Interviewer: This site mixes exposed tyrosines and aliphatic side chains with acidic and basic residues. How does a nanobody cover the greasy parts while satisfying the charges?

Designer: That is the problem posed by our target, an AraC family transcriptional regulator from Cytophagales, or possibly one domain of it. All structures and binding effects here are computed from models, not measured.

Interviewer: The target sequence is: MKLLSITDFKDYSFDKKCDVVTIYSNYIMHREFPNGKAYLYHTGSFFIEVLYSSLHRKIQTINAFDDVRMLAPYAETVSLADLNF

The starting nanobody is: EVKLVESGGGLVQPGGSLRLSCAASGSLSRFFIVGWYRQTPGKQRDLVADILNSGNTNYGDSVKGRFTISRDNTKNTVYLQMNSLKPEDTAVYYCYGLYSSNKDYWGQGTQVTVSS

Numbering is sequential along each chain, and each variant alters the incumbent, the best nanobody so far. Take Arg30 to Ile with Leu98 to Asp.

Designer: Arg30 forms a salt bridge with target Asp19 and touches Ile23, while Leu98 rests against target Tyr52, Lys58 and Ile59. The modelled interaction gets much weaker, with no reliable pose. Burying a carboxylate in leucine's place is a plausible cost.

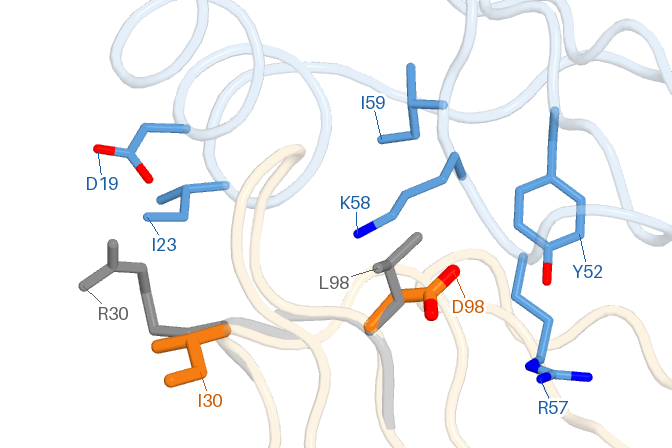
Leu98 to Asp and Arg30 to Ile, overlaid on the earlier pose near target Asp19 and Tyr52, with old side chains gray, new ones orange and target residues blue. Only one of the repeated predictions is pictured each time, with dashes for its possible hydrogen bonds; some don't hold up in repeat predictions, and the text doesn't count them.

Interviewer: What about Ser54 to Ile with Ser101 to Arg?

Designer: Ser54 lies against target Tyr27, and Ser101 grazes target Phe14 and Asp15. Predicted binding weakens sharply, and the placement becomes uncertain. Either larger side chain may lack room.

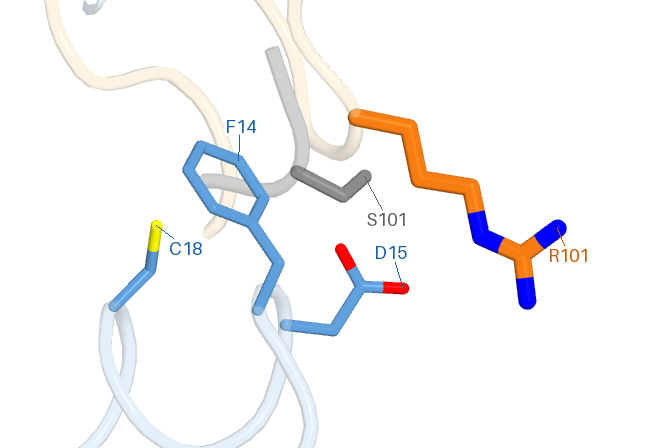
Ser101 to Arg beside target Phe14, Asp15 and Cys18.

Interviewer: And Phe32 to Leu with Leu52 to Phe?

Designer: Phe32 in CDR1 nestles among target Val21, Thr22, Tyr39, Tyr41, Val50, Tyr52 and Ile59, and binder Leu52 meets target Tyr39. The pair gives a weaker modelled interaction and no dependable pose. Leucine may underfill the ring's pocket, though either change could be responsible.

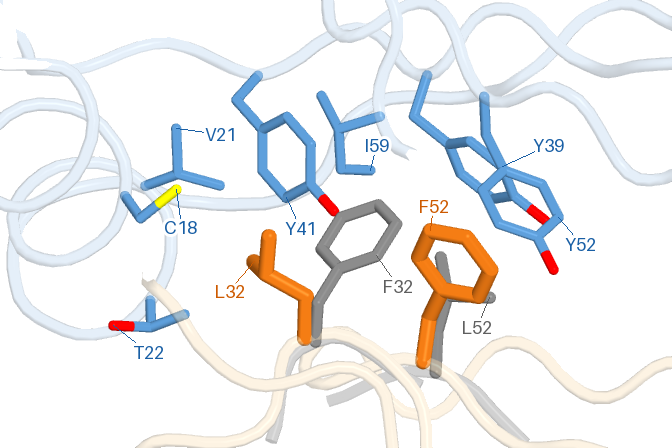
Phe32 to Leu and Leu52 to Phe near target Val21, Tyr39 and Tyr52.

Interviewer: What does Ser101 to Gly do alone?

Designer: This CDR3 serine only brushes target Phe14 and Asp15. The modelled interaction gets stronger, making this the incumbent. Glycine also skims target Cys18, which explains little; perhaps it lets the loop bend more comfortably against the helix.

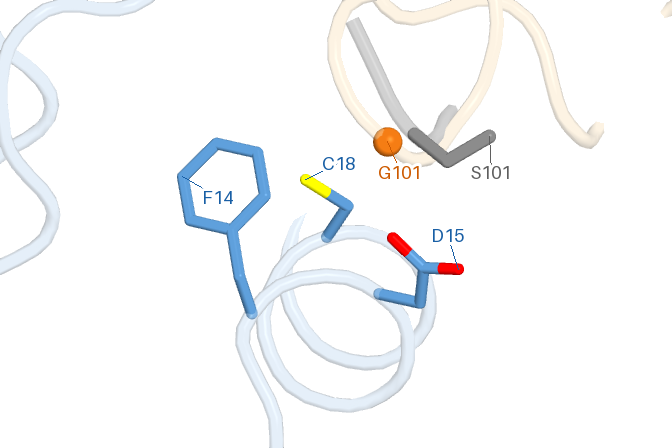
Ser101 to Gly beside target Phe14, Asp15 and Cys18.

Interviewer: Leu98 to Tyr with Asn102 to Phe?

Designer: Leu98 sits against target Tyr52, Lys58 and Ile59. Asn102 touches target Phe14 and both packs and hydrogen-bonds with Lys58 and Ile59. The modelled interaction is far weaker, and no convincing pose emerges. Two rings probably crowd this spot, and phenylalanine cannot replace an amide's hydrogen bonding.

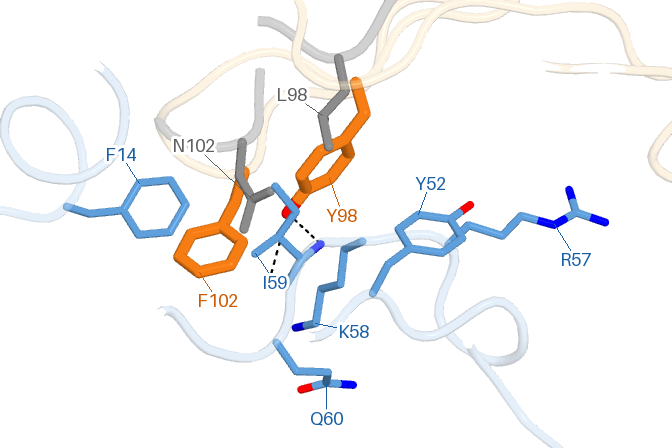
Asn102 to Phe and Leu98 to Tyr near target Phe14, Tyr52, Lys58 and Ile59.

Interviewer: Ser100 to His with Gly101 to Trp?

Designer: Ser100 hydrogen-bonds to target Asp19 and the backbone of Asp15, which Gly101 grazes. Predicted binding weakens. His100 keeps only the Asp19 bond, Trp101 leans on Asp15, and binder Phe32 loses target Val21 and Thr22. The added bulk may shift the nanobody.

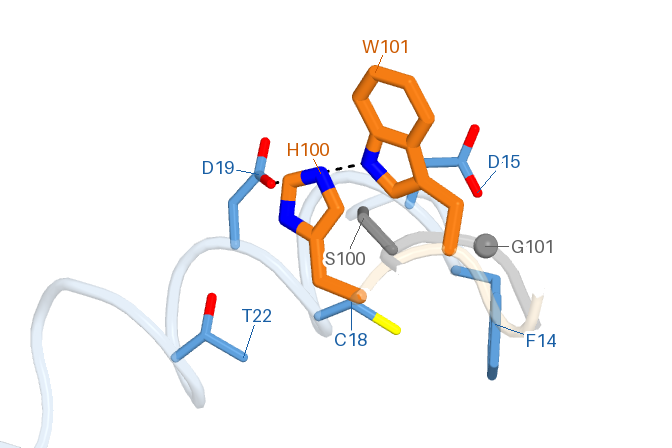
Ser100 to His and Gly101 to Trp near target Asp15, Cys18 and Asp19.

Interviewer: How about Phe31 to Tyr with Gly101 to Asp?

Designer: Both make glancing contacts, Phe31 with target Thr22 and Gly101 around target Asp15. Here the modelled interaction weakens greatly. Tyr31 still grazes Thr22, but Asp101 finds no stable partner. Despite gains elsewhere, binder Tyr96 loses its bond to the backbone of target Arg57, and binder Asn102 stops packing on Lys58. Repulsion from target Asp15 may unsettle the loop.

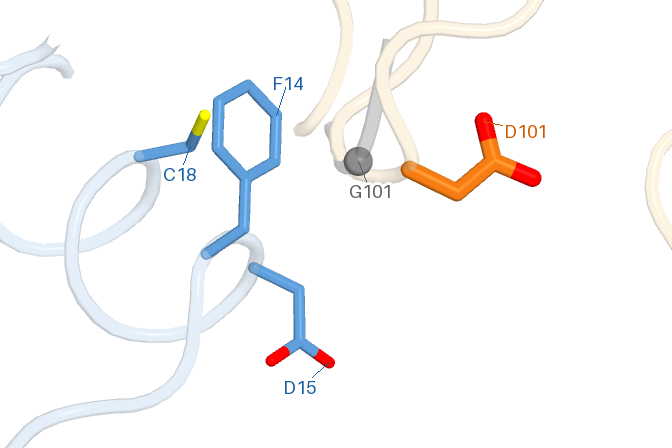
Gly101 to Asp beside target Phe14, Asp15 and Cys18.

Interviewer: Ser54 to Ala with Lys103 to Arg?

Designer: Ser54 touches target Tyr27, while Lys103 has no lasting partner. A stronger modelled interaction results, and both changes join Gly101 in the incumbent. Ala54 stays on Tyr27 and Arg103 forms a salt bridge with target Asp15, although binder Leu98 loses Ile59 and binder Asn58 loses a bond to target Lys37. The new bridge or the less polar contact could explain the gain.

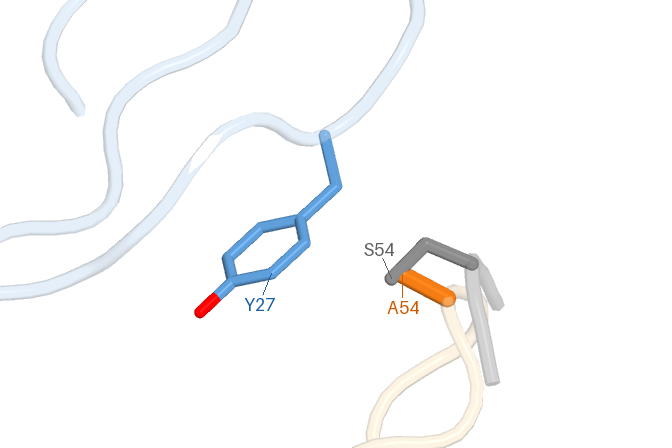
Ser54 to Ala against target Tyr27.

Interviewer: Ile33 to Gly with Ser100 to Thr?

Designer: Ile33 covers target Tyr52, and Ser100 bonds to target Asp15 and Asp19. The modelled interaction gets weaker. Gly33 has no steady contact, Thr100 retains only Asp19, and binder Leu52 and Asn56 lose interactions with target Tyr27. Lost packing and a lost backbone bond may both contribute.

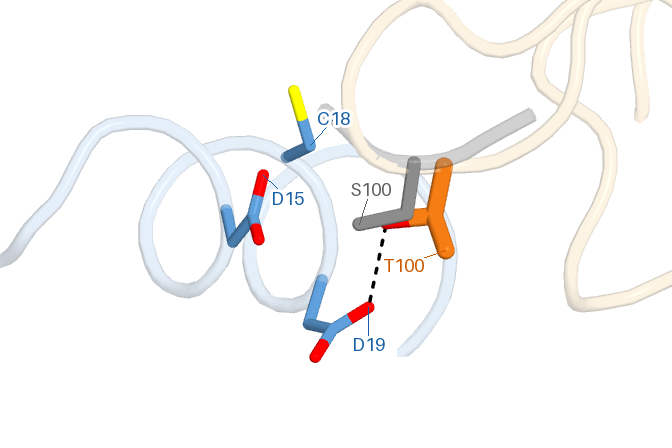
Ser100 to Thr near target Asp15, Cys18 and Asp19.

Interviewer: Ser29 to Val with Arg30 to Phe?

Designer: The Ser29 backbone bonds to target Thr22, and Arg30 pairs with target Asp19 and touches Ile23. Predicted binding stays about level, so the incumbent stands. Phe30 packs on Ile23 and Val29 skims Thr22 and Ile23, but both polar links disappear, as does binder Arg103's salt bridge. These exposed links may be worth little, or nonpolar contact may compensate.

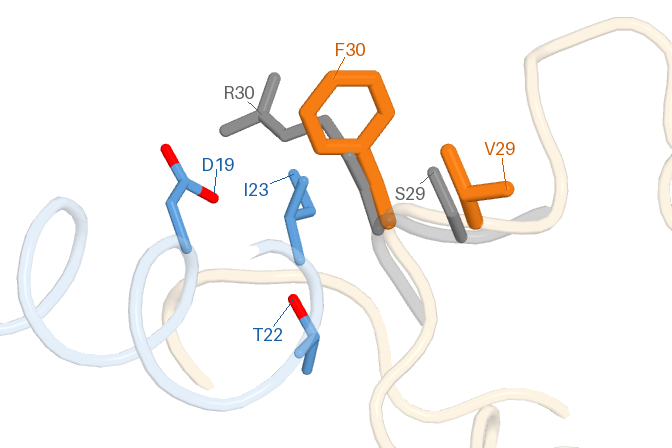
Arg30 to Phe and Ser29 to Val near target Asp19, Thr22 and Ile23.

Interviewer: What happens with just Leu98 to Thr?

Designer: Leu98 currently touches target Tyr52 and Lys58. Threonine makes the modelled interaction weaker. It still touches Tyr52 and gains hydrogen bonds to it and the Arg57 backbone, but the Lys58 packing goes, along with backbone bonds from binder Ser29 and Asn102. Leucine's nonpolar fit seems worth more than the new bonds.

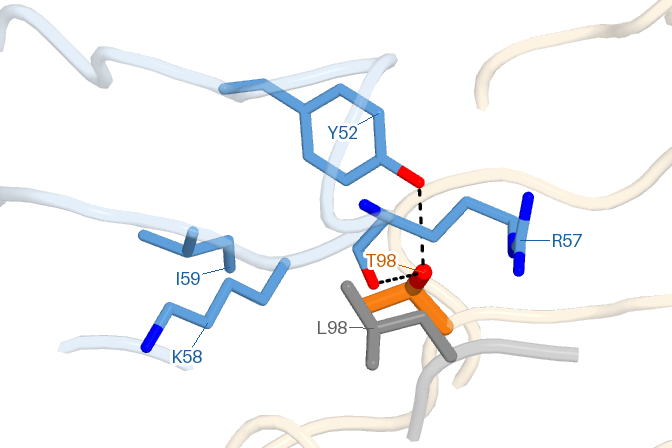
Leu98 to Thr among target Tyr52, Arg57, Lys58 and Ile59.

Interviewer: Asn56 to Tyr with Gly101 to Ala?

Designer: Asn56 in CDR2 packs and hydrogen-bonds with target Tyr27, and Gly101 skims the helix at target Asp15. Binding is predicted to weaken. Tyr56 keeps the packing and reaches target His30, while Ala101 presses on Asp15. Binder Arg103 loses its bridge to that aspartate, so even a methyl may disturb the loop, although the tyrosine could share the blame.

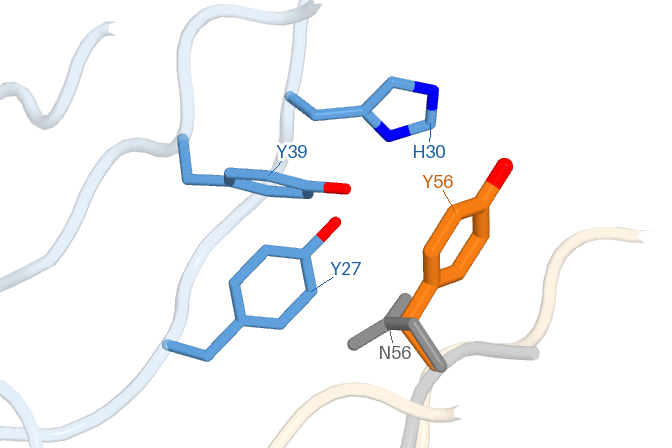
Asn56 to Tyr near target Tyr27, His30 and Tyr39.

Interviewer: And Asn56 to Trp with Gly101 to Ile?

Designer: They start from the same contacts, target Tyr27 and the Asp15 helix. The modelled interaction becomes much weaker, without a trustworthy pose. Crowding is plausible at either position.

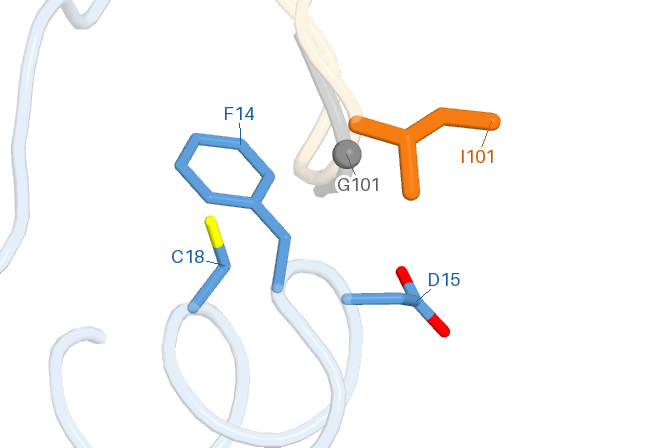
Gly101 to Ile beside target Phe14, Asp15 and Cys18.

Interviewer: Phe32 to Glu with Asn58 to Glu?

Designer: Phe32 sits among target Thr22, Tyr39, Val50, Tyr52 and Ile59, while binder Asn58 barely reaches target Lys37. Predicted binding falls steeply, and no pose is convincing. Swapping a ring for a charge in that hydrophobic pocket is the likelier cause.

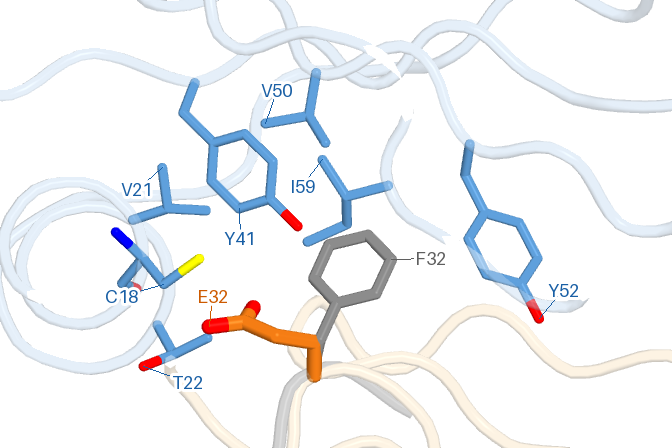
Phe32 to Glu, overlaid on the earlier pose among target Thr22, Val50, Tyr52 and Ile59.

Interviewer: Asn53 to Ala with Asn56 to Val?

Designer: Asn53 hydrogen-bonds to the backbone of target Thr22, and Asn56 bonds to and touches target Tyr27. The modelled interaction strengthens, and the incumbent takes both changes. Ala53 now packs on Thr22 and Val56 on Tyr27. Compact nonpolar groups shed water more cheaply than amides, which may outweigh the two lost bonds.

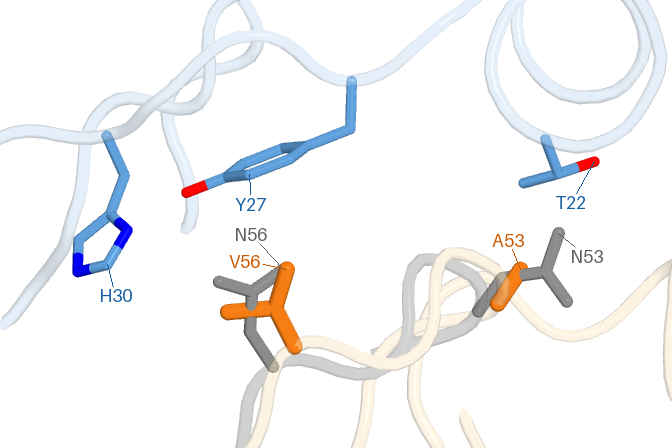
Asn56 to Val and Asn53 to Ala near target Thr22, Tyr27 and His30.

Interviewer: Leu52 to Ile with Ser100 to Gln?

Designer: Leu52 spans target Tyr27 and Tyr39, and Ser100 bonds to target Asp15 and Asp19. The modelled interaction is essentially unchanged, and neither change is kept. Ile52 meets both tyrosines, while Gln100 holds Asp19 and trades the Asp15 bond for packing, apparently a fair exchange.

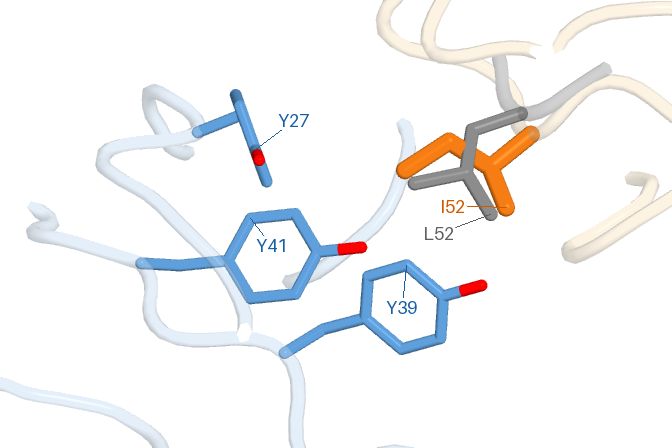
Leu52 to Ile near target Tyr27, Tyr39 and Tyr41.

Interviewer: Ser29 to Thr with Leu98 to Met?

Designer: The Ser29 backbone bonds to target Thr22, and Leu98 touches target Tyr52 and Lys58. This variant weakens the modelled interaction. Met98 adds target Ile59, but Thr29 merely grazes Thr22 and Ile23, and binder Asn102 loses its backbone bond to Lys58. That bond also vanishes with Thr98, suggesting that leucine's shape helps seat the loop.

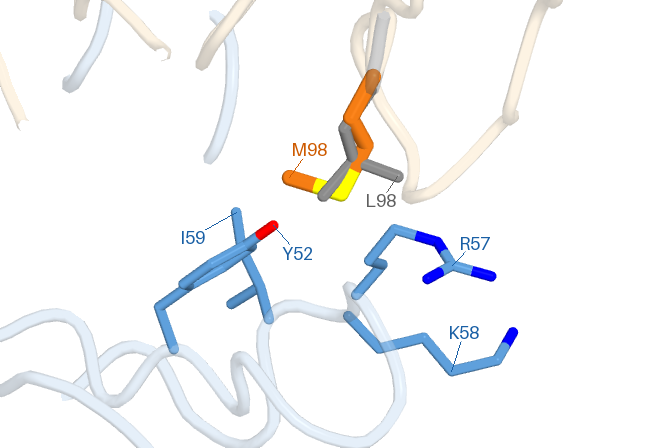
Leu98 to Met among target Tyr52, Arg57, Lys58 and Ile59.

Interviewer: Which design comes out best overall?

Designer: The one carrying Asn53 to Ala, Ser54 to Ala, Asn56 to Val, Ser101 to Gly and Lys103 to Arg. Its modelled interaction is much stronger than the starting design's, and its interface is confidently predicted.

Its sequence is: EVKLVESGGGLVQPGGSLRLSCAASGSLSRFFIVGWYRQTPGKQRDLVADILAAGVTNYGDSVKGRFTISRDNTKNTVYLQMNSLKPEDTAVYYCYGLYSGNRDYWGQGTQVTVSS

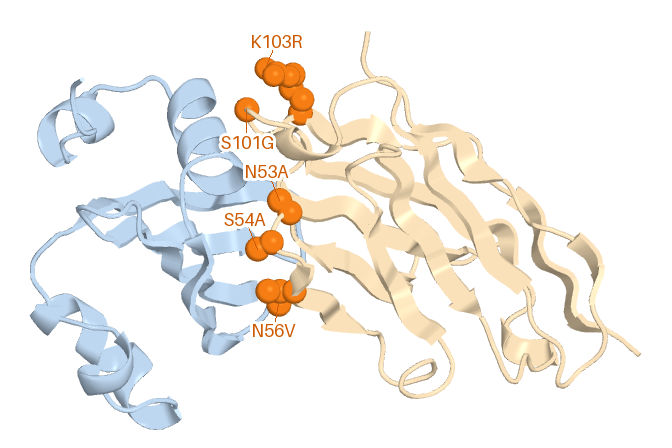
The final complex, with the target pale blue, the binder pale orange and the changed side chains as orange spheres.

Interviewer: So what does this target want from a binder?

Designer: The predictions favor an aromatic anchor, Phe32, in the pocket around target Val50, Tyr52 and Ile59, with binder Ile33 and Leu98 covering that tyrosine. They favor compact nonpolar residues at binder positions 52, 53, 54 and 56, facing target Thr22, Tyr27 and Tyr39.

In CDR3 they favor glycine at 101, a hydrogen-bond donor at 100 for target Asp19, and Asn102 bonding to target Lys58 and Ile59. Binder Arg103 and Asp104 pair with target Asp15 and Lys58 respectively, while binder Tyr37, Tyr96 and Trp106 surround target Arg57.

They disfavor charge at binder positions 32 and 98, polar replacement of Leu98, and bulk at 56 or 101. Most of these warnings come from paired changes, so only glycine over serine at 101 and leucine over threonine at 98 are isolated preferences.